Q: The target is a Peptidase M1 leukotriene A4 hydrolase/aminopeptidase C-terminal domain-containing protein from Strongyloidea, and the sequence here may be only one domain of it.
Target sequence: MSPAQKVATVDKIRLSGKFTAAKMPALTSCFKLDEARNCELKFSWLMLGLDTQWQPIIPKALAFVLTVGRMKFCKPIYRSLFNWPLARASAIQQFEASRKTMHPITASIIAKLLN
Starting binder: LFEQILKILKKIIKVNKKNKKKMKKLFKKLLKAVKKALKKFEKEEEEGGGSSPDKKEKRKLYKELIKLLEKFLKNFKSASPDSFEEIIVYFFIL

Modelled complex:
Amino acid sequence: MSPAQKVATVDKIRLSGKFTAAKMPALTSCFKLDEARNCELKFSWLMLGLDTQWQPIIPKALAFVLTVGRMKFCKPIYRSLFNWPLARASAIQQFEASRKTMHPITASIIAKLLN
Amino acid sequence: LFEQILKILKKIIKVNKKNKKKMKKLFKKLLKAVKKALKKFEKEEEEGGGSSPDKKEKRKLYKELIKLLEKFLKNFKSASPDSFEEIIVYFFIL
């Protein structure tokens, strides 16, 4: 399967509303998503884990937004993390610690998610 | 049985699309494994003392996945990439 086919498949699973966190290990292994280097594929996988509240995704989502600073990725990931009680404190701490090194517009938009 | 299906899916995702004989063989194995899974699910449903809305929905998903697999195999030469992706989607939403 091409990266584009994998993205489409993961996104369809997420948008179905029928996927559960219990199947995240199987899906991650099946598509080798832990080792994926394609940002679009990694993003689709992270959004699936966040939507299903799969706890092991939290450190992976936090690491991704530190290395990939684009607003189209950072905004939805930080929104999900801020709205997840188990992840919120860690996400706020990381955002405030990294804020000075972020693109100013991206940092402003993410800061507004806290208000 | 779930692990058996997952191993087949991993091979399908990895196989070169140009190797159509291997792809068709893998999808035939997948269909057999899914039919086995449905029979086991129906047996456990009977022993579990009845049907619930959740179990009825899961049985429907099994049957739709089988229908997709049968259609895909019947039309294998002309099958679109979207048909293949749909089969994987149905497995993960079961």
Every structure and binding effect discussed here is computed, not measured. What's the likely effect of V34T/I88G/L94S, with V34 in the binder's helix 2, I88 in helix 4 and L94 in the tail after it?

A: Likely a large loss in binding, by the predictions, so the starting design stays the current lead. I88 rests against the target's M1, T9 and F31, and G88 touches none of them steadily. F92 picks up F31, which evidently doesn't compensate. V34 has no steady target contact before or after, and position 94 keeps its backbone hydrogen bond to the target's K23 as serine. The likeliest reason is that glycine has no side chain to cover that greasy patch, though the three substitutions aren't separated.

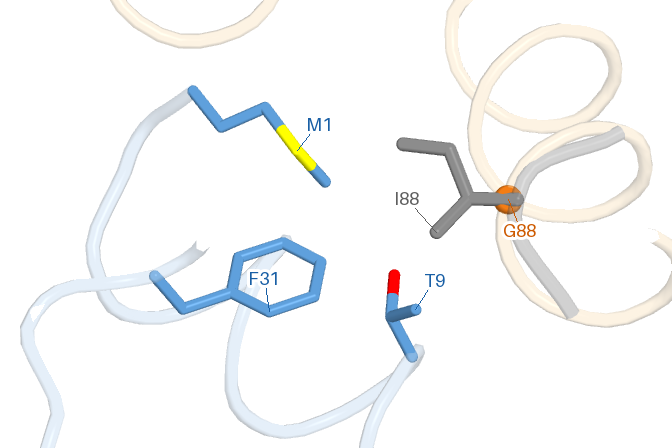
Close-up of I88G beside the target's M1, T9 and F31, with the old side chain in gray, the new one in orange and the target's residues in blue. In every panel, a dashed line is a polar contact in that particular model; the description keeps to bonds found in a majority of the models.

Q: How does L6W/I13L/E57S alter the way the binder recognises the target? The first two are in helix 1, the third in helix 3.

A: Recognition is predicted to worsen, and by a wide margin; none of the three is kept. W6 still covers the target's A26 and C30, as L6 does. I13 pairs backbone to backbone with the target's M1 and lies against M1, C30 and F31, whereas L13 keeps only C30. E57 forms a salt bridge with the target's K18, and S57 merely grazes it. K10, itself unchanged, loses its hydrogen bond to S29 and its packing there and on C30, while F2 gains K23. Serine has no charge to offer K18, which probably contributes, but the loss can't be assigned to one substitution.

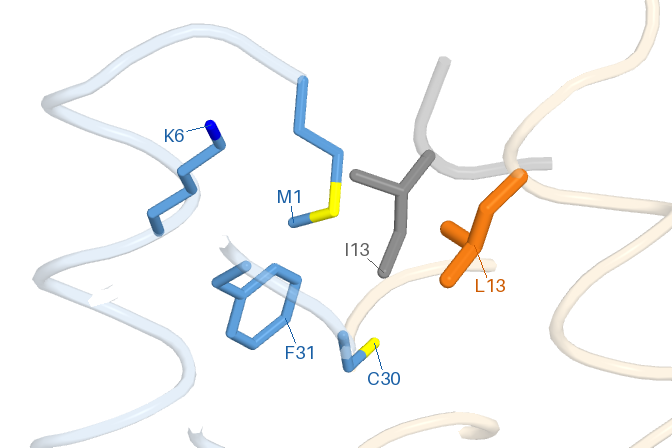
Close-up of I13L beside the target's M1, K6, C30 and F31.

Q: Would I13V/K17P/I88S disrupt binding to the target? K17 is in the loop after helix 1.

A: Yes, binding is predicted to be disrupted, though less severely than in the two steps before, and the current lead is still the starting design. V13 touches F31 but loses M1, including the backbone pairing, and C30. K17 hydrogen-bonds to the target's Q5, and P17 makes no steady contact. S88 only brushes T9 and F31, and F92 gains F31. A small polar serine is probably a poor stand-in for isoleucine against F31, but the other two changes may matter as much.

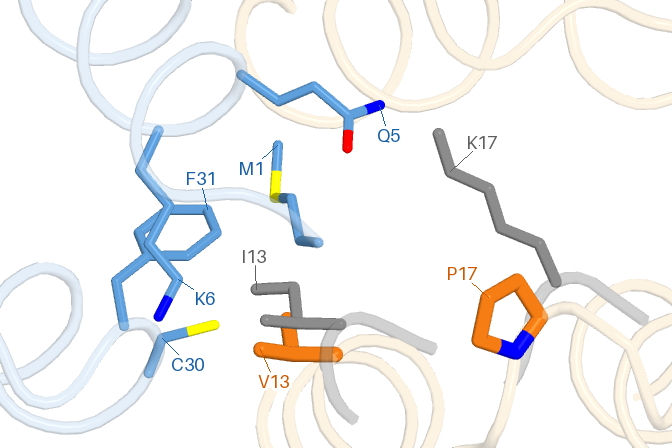
Close-up of I13V and K17P beside the target's M1, Q5, K6, C30 and F31.

Q: True or false: L9A/I13W/I93L would cost the binder some of its binding to the target. L9 and I13 share helix 1, and I93 is near the end of helix 4.

A: True, a large loss is predicted, and the current lead stands. In that lead, L9 lightly touches C30, I13 has the M1, C30 and F31 contacts already described, and I93 lies against K18. With all three replaced, the model no longer places the binder reliably, so there are no trustworthy new contacts to compare. That leaves the cause open.

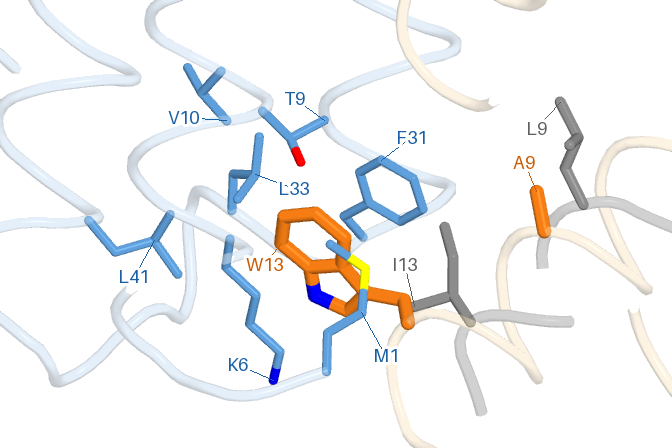
Close-up of I13W and L9A beside the target's M1, K6, T9, V10, F31, L33 and L41.

Q: What's the likely effect of I13W/P81Y/F92I? P81 is at the start of helix 4 and F92 near its end.

A: Likely a large loss in binding, as modelled, so nothing carries forward. This time the pose can be read, and W13 looks busy: it keeps the backbone pairing with M1 and reaches K6, T9, F31, L33 and L41. Y81 settles on Q5, which P81 only grazes. F92 covers the target's I13, F19, A26, L27 and C30; I92 keeps I13, F19 and L27, adds F31, and gives up A26 and C30. Elsewhere, L9 gains F31, V15 pairs with M1 and I93 with K23 through their backbones, but L6 loses A26 and K10 loses S29. The large tryptophan may push neighbors out of place, so more contacts don't mean a better fit.

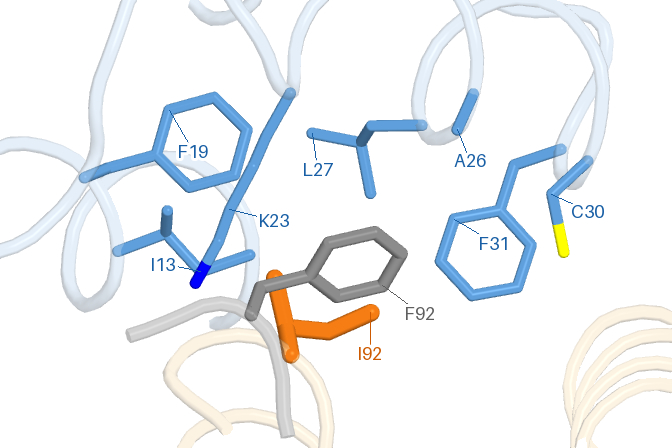
Close-up of F92I beside the target's I13, F19, K23, A26, L27, C30 and F31.

Q: How does E42K/F84Q/E85V alter the way the binder recognises the target? E42 is in helix 2, and the other two are in helix 4.

A: Recognition is predicted to improve, and all three substitutions enter the current lead. E85 lies on Q5 and forms a salt bridge with K12; V85 gives up that bridge but spreads over Q5, A8, T9 and K12. F84 rests on M1, while Q84 only skims M1 and Q5. Position 42 has no steady target contact either way. A greasy valine probably suits A8 and its surroundings better than a charged side chain does, though the gain belongs to the trio.

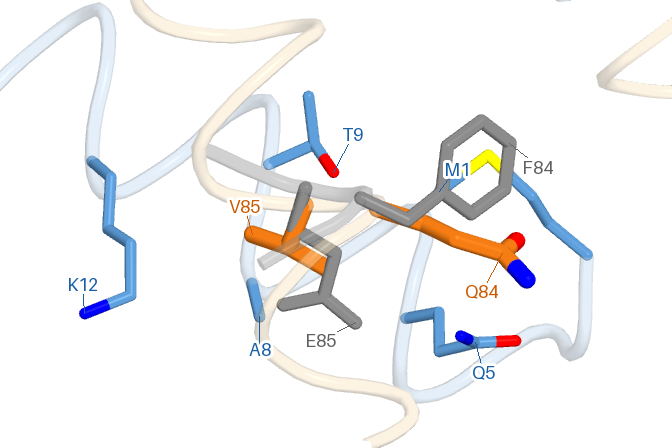
Close-up of E85V and F84Q beside the target's M1, Q5, A8, T9 and K12.

Q: Would K14D, a single substitution in helix 1, disrupt binding to the target?

A: No, binding looks undisturbed in the predictions, but with no real gain the current lead keeps K14. The local chemistry does change: K14 sits near the target's K32, like charge beside like, and D14 forms a salt bridge with it. P81 also gains Q5, while F2 loses A26. The better charge match may be offset by that loss.

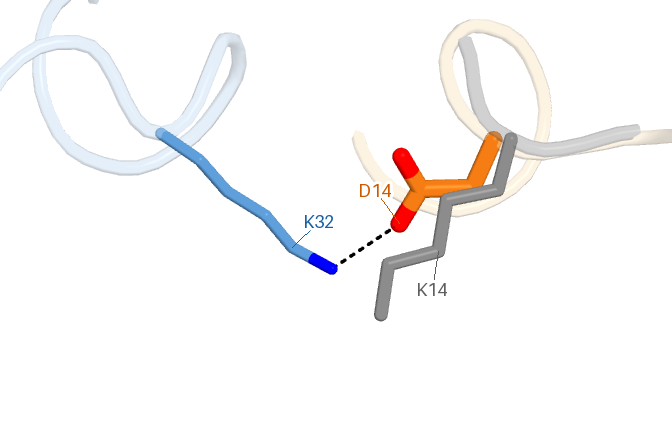
Close-up of K14D beside the target's K32.

Q: True or false: K58R/F76E/I88A would cost the binder some of its binding to the target. K58 and F76 are in helix 3, and I88 is in helix 4.

A: True, a loss is predicted, and the current lead is unchanged. Positions 58 and 76 have no steady target contact before or after. I88 covers M1, T9 and F31, while A88 only skims T9, I13 and F31. L9 gains C30 and P81 gains Q5, but K10 loses its packing on S29, and V85 lets go of A8 and K12. Alanine's shorter side chain probably leaves the patch less well covered, although the helix 3 changes could also weigh in.

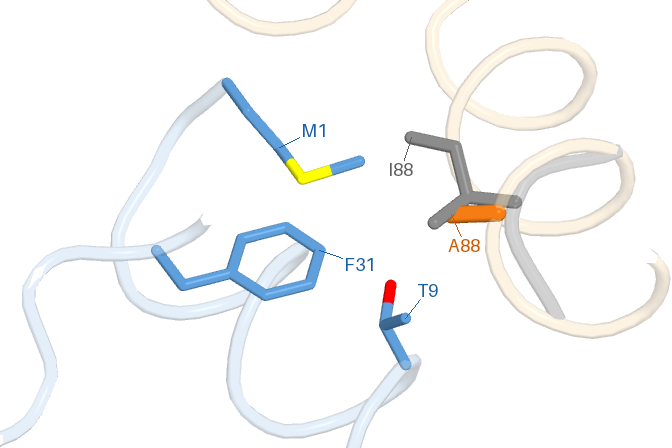
Close-up of I88A beside the target's M1, T9 and F31.

Q: What's the likely effect of K17T/I88H/L94Q?

A: Likely a large loss in binding, on the computed evidence, so I88, K17 and L94 all stay. H88 still covers M1 and F31 but loses T9. T17 grazes M1 and Q5, where K17 in this lead has no steady contact. Q94 keeps the backbone hydrogen bond to K23, and I93 gains the target's I13. Histidine is more polar than isoleucine and may sit less comfortably against F31, but the contacts hardly account for so large a drop.

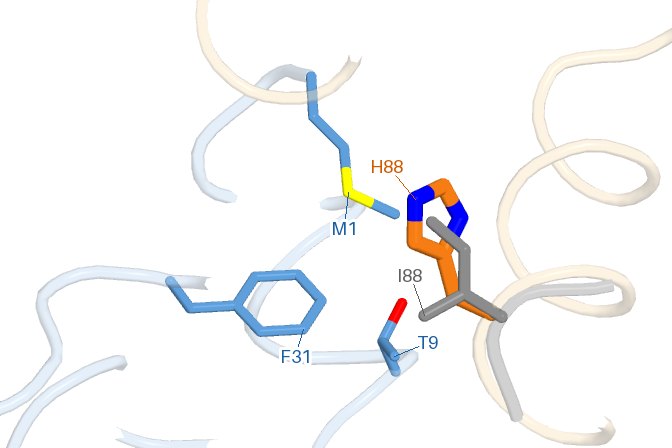
Close-up of I88H beside the target's M1, T9 and F31.

Q: How does K14R/Q84V/F92Y alter the way the binder recognises the target?

A: Recognition is predicted to worsen, and the current lead holds. R14's side chain hydrogen-bonds to the backbone of S29 and C30 and lies on K32, yet it is still a positive charge beside a positive charge. V84 rests on M1, which Q84 only skims. Y92 keeps I13, F19, L27 and the backbone bond to K23, and gains F31, but loses A26 and C30. F2 also loses A26, L6 loses C30 and K10 its hydrogen bond to S29, while P81 gains Q5. Tyrosine's added hydroxyl may be unwelcome in a greasy pocket, but the step doesn't isolate it.

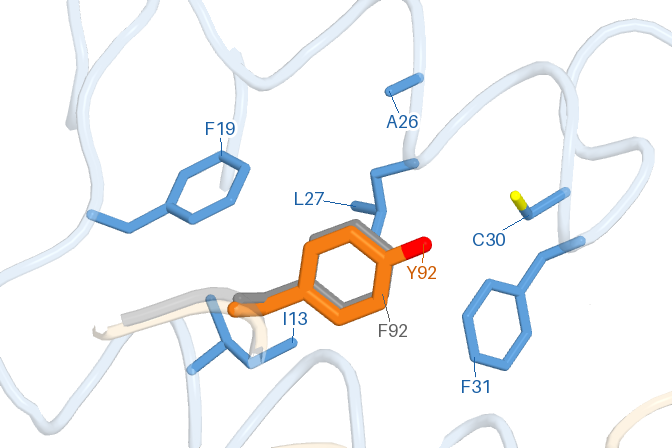
Close-up of F92Y beside the target's I13, F19, A26, L27, C30 and F31.

Q: Would I12F, alone in helix 1, disrupt binding to the target?

A: Yes, binding is predicted to be disrupted, and I12 stays in the current lead. Because this substitution is alone, the loss is its own. Yet neither I12 nor F12 has a steady target contact, and the only interface change is that V85 lets go of A8. The bulkier ring may disturb packing inside the binder, but the contacts don't show that.

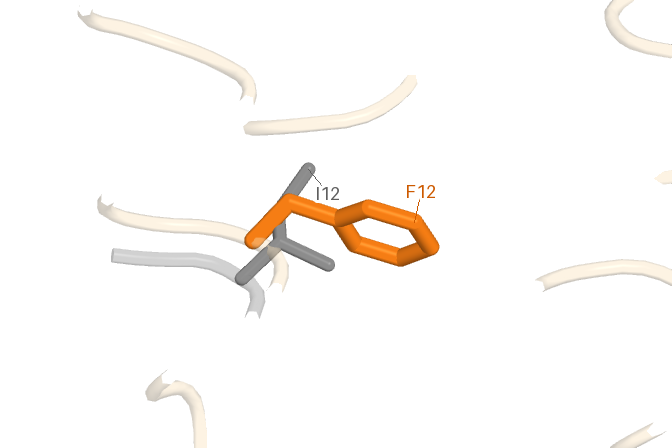
Close-up of I12F, with no target residue near enough to be drawn.

Q: True or false: I13V/K14D/I88A would cost the binder some of its binding to the target.

A: False; it is predicted to gain binding, and all three join the current lead. V13 keeps the backbone pairing with M1 and its contact with F31, giving up C30. D14 swaps a like-charge clash with K32 for a salt bridge. A88 only brushes T9 and F31, where I88 covers M1 as well. L9 gains C30 and P81 gains Q5. K14D alone makes no real difference earlier, and V13 and A88 each appear in losing sets, so the benefit probably depends on the combination.

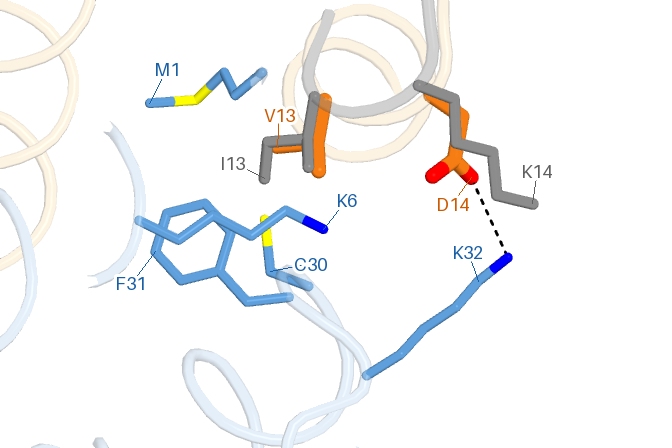
Close-up of I13V and K14D beside the target's M1, K6, C30, F31 and K32.

Q: What's the likely effect of I5M, a single substitution early in helix 1?

A: Likely a gain in binding, according to the model, and M5 enters the current lead. Neither I5 nor M5 has a steady target contact. The one recorded shift is that V13 now also lies against M1. Methionine's more flexible side chain may let the helix settle slightly differently, but the contacts only hint at why this helps.

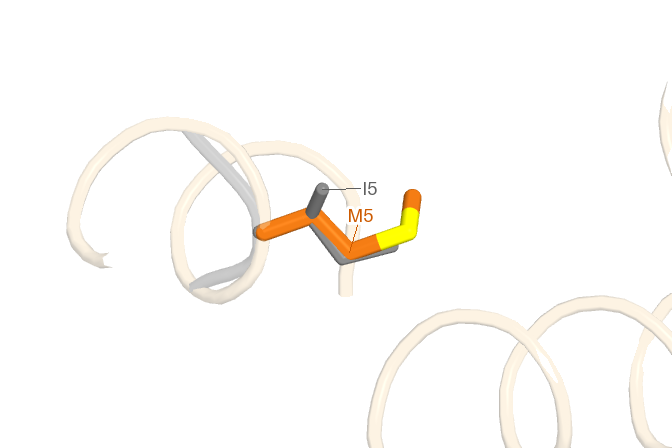
Close-up of I5M, with no target residue near enough to be drawn.

Q: How does D14S/Q84L/L94Q alter the way the binder recognises the target?

A: Recognition is predicted to worsen, so D14, Q84 and L94 remain. S14 loses the salt bridge with K32 and touches nothing steadily. L84 gains M1, Q94 keeps the backbone bond to K23, and I93 gains the target's I13, but P81 loses Q5. Losing the charge partner for K32 is a plausible cause, not an isolated one.

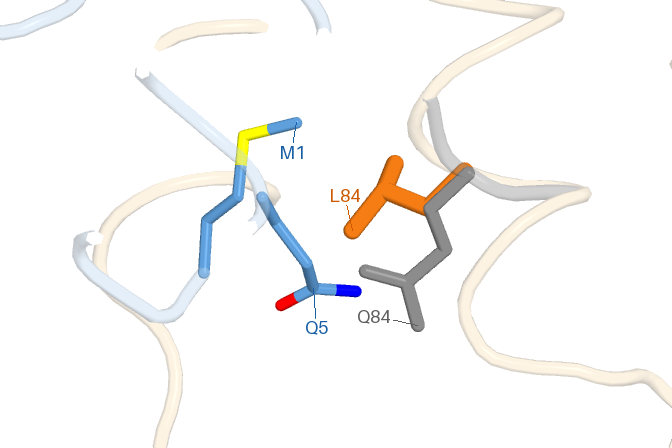
Close-up of Q84L beside the target's M1 and Q5.

Q: Would L9N/D14P/V85A disrupt binding to the target?

A: Yes, severely, by the predictions, and the current lead is untouched. N9 still contacts C30. P14 loses the K32 salt bridge and only grazes M1. V85 covers Q5, A8, T9 and K12, whereas A85 barely reaches M1 and T9. L6 loses C30 and K10 loses S29, while F2 gains K23 and both E57 and L61 gain packing on K18. Alanine is probably too small to replace valine here, and proline is prone to disturb a helix, so the blame may be shared.

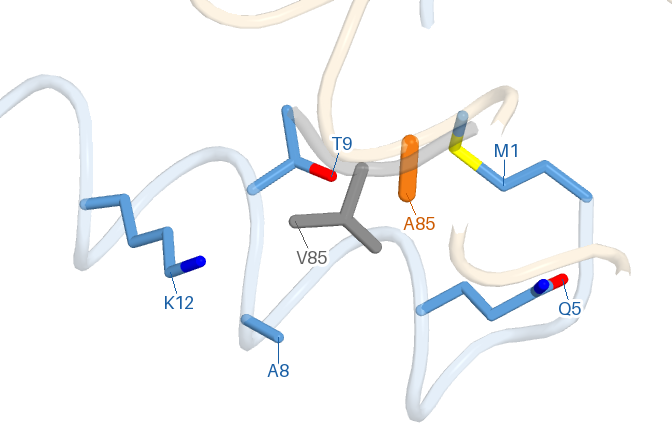
Close-up of V85A beside the target's M1, Q5, A8, T9 and K12.

Q: True or false: L9M/V34T/G48A would cost the binder some of its binding to the target. V34 and G48 are both in helix 2.

A: False; binding is predicted to be retained, but without a real gain the substitutions are not adopted. M9 contacts C30 just as L9 does, positions 34 and 48 have no steady target contact, and F92 gains F31. Leucine and methionine are both greasy and similar in size, which probably explains the even result.

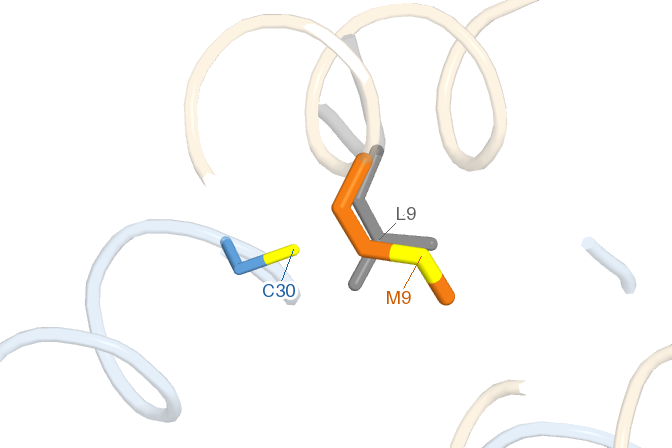
Close-up of L9M beside the target's C30.

Q: Which design finishes as the overall best?

A: The lead set by I5M, which also carries I13V, K14D, E42K, F84Q, E85V and I88A. It is predicted to bind far better than the starting design.
Final binder: LFEQMLKILKKIVDVNKKNKKKMKKLFKKLLKAVKKALKKFKKEEEEGGGSSPDKKEKRKLYKELIKLLEKFLKNFKSASPDSQVEIAVYFFIL

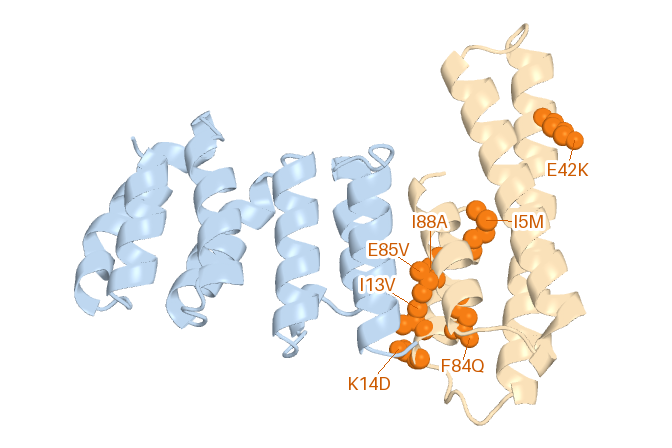
The whole final complex, with the target in pale blue, the binder in pale orange and the side chains that differ from the start as orange spheres.

Q: What does this target want from a binder?

A: The predictions favor a greasy face on helices 1 and 4, framed by well-placed charges. In helix 1, F2, L6 and L9 cover A26 and C30, and K10 bonds to S29. Position 13 favors a compact branched side chain that keeps the backbone pairing with M1; leucine and tryptophan there appear only in steps with large losses. Position 14, facing K32, suits aspartate within the winning set, while arginine, serine and proline all come in losing ones.

In helix 4, valine at 85 looks well matched to Q5, A8, T9 and K12, and alanine looks too small. F92 fills the pocket formed by I13, F19, A26, L27 and C30; isoleucine and tyrosine both lose A26 and C30, in steps that fail. V89 adds cover over T9, K12 and I13. Position 88 depends on context: alanine loses in one set and wins in another, while glycine, serine and histidine appear only in losses. At the edge, E57 pairs with K18, and position 94 holds K23 through its backbone, whatever side chain was tried.

Avoid positive charge beside K32, and don't count contacts as proof of a better fit. Positions that don't touch the target matter too: I12F alone hurts and I5M alone helps. Where substitutions came together, these lessons remain tentative.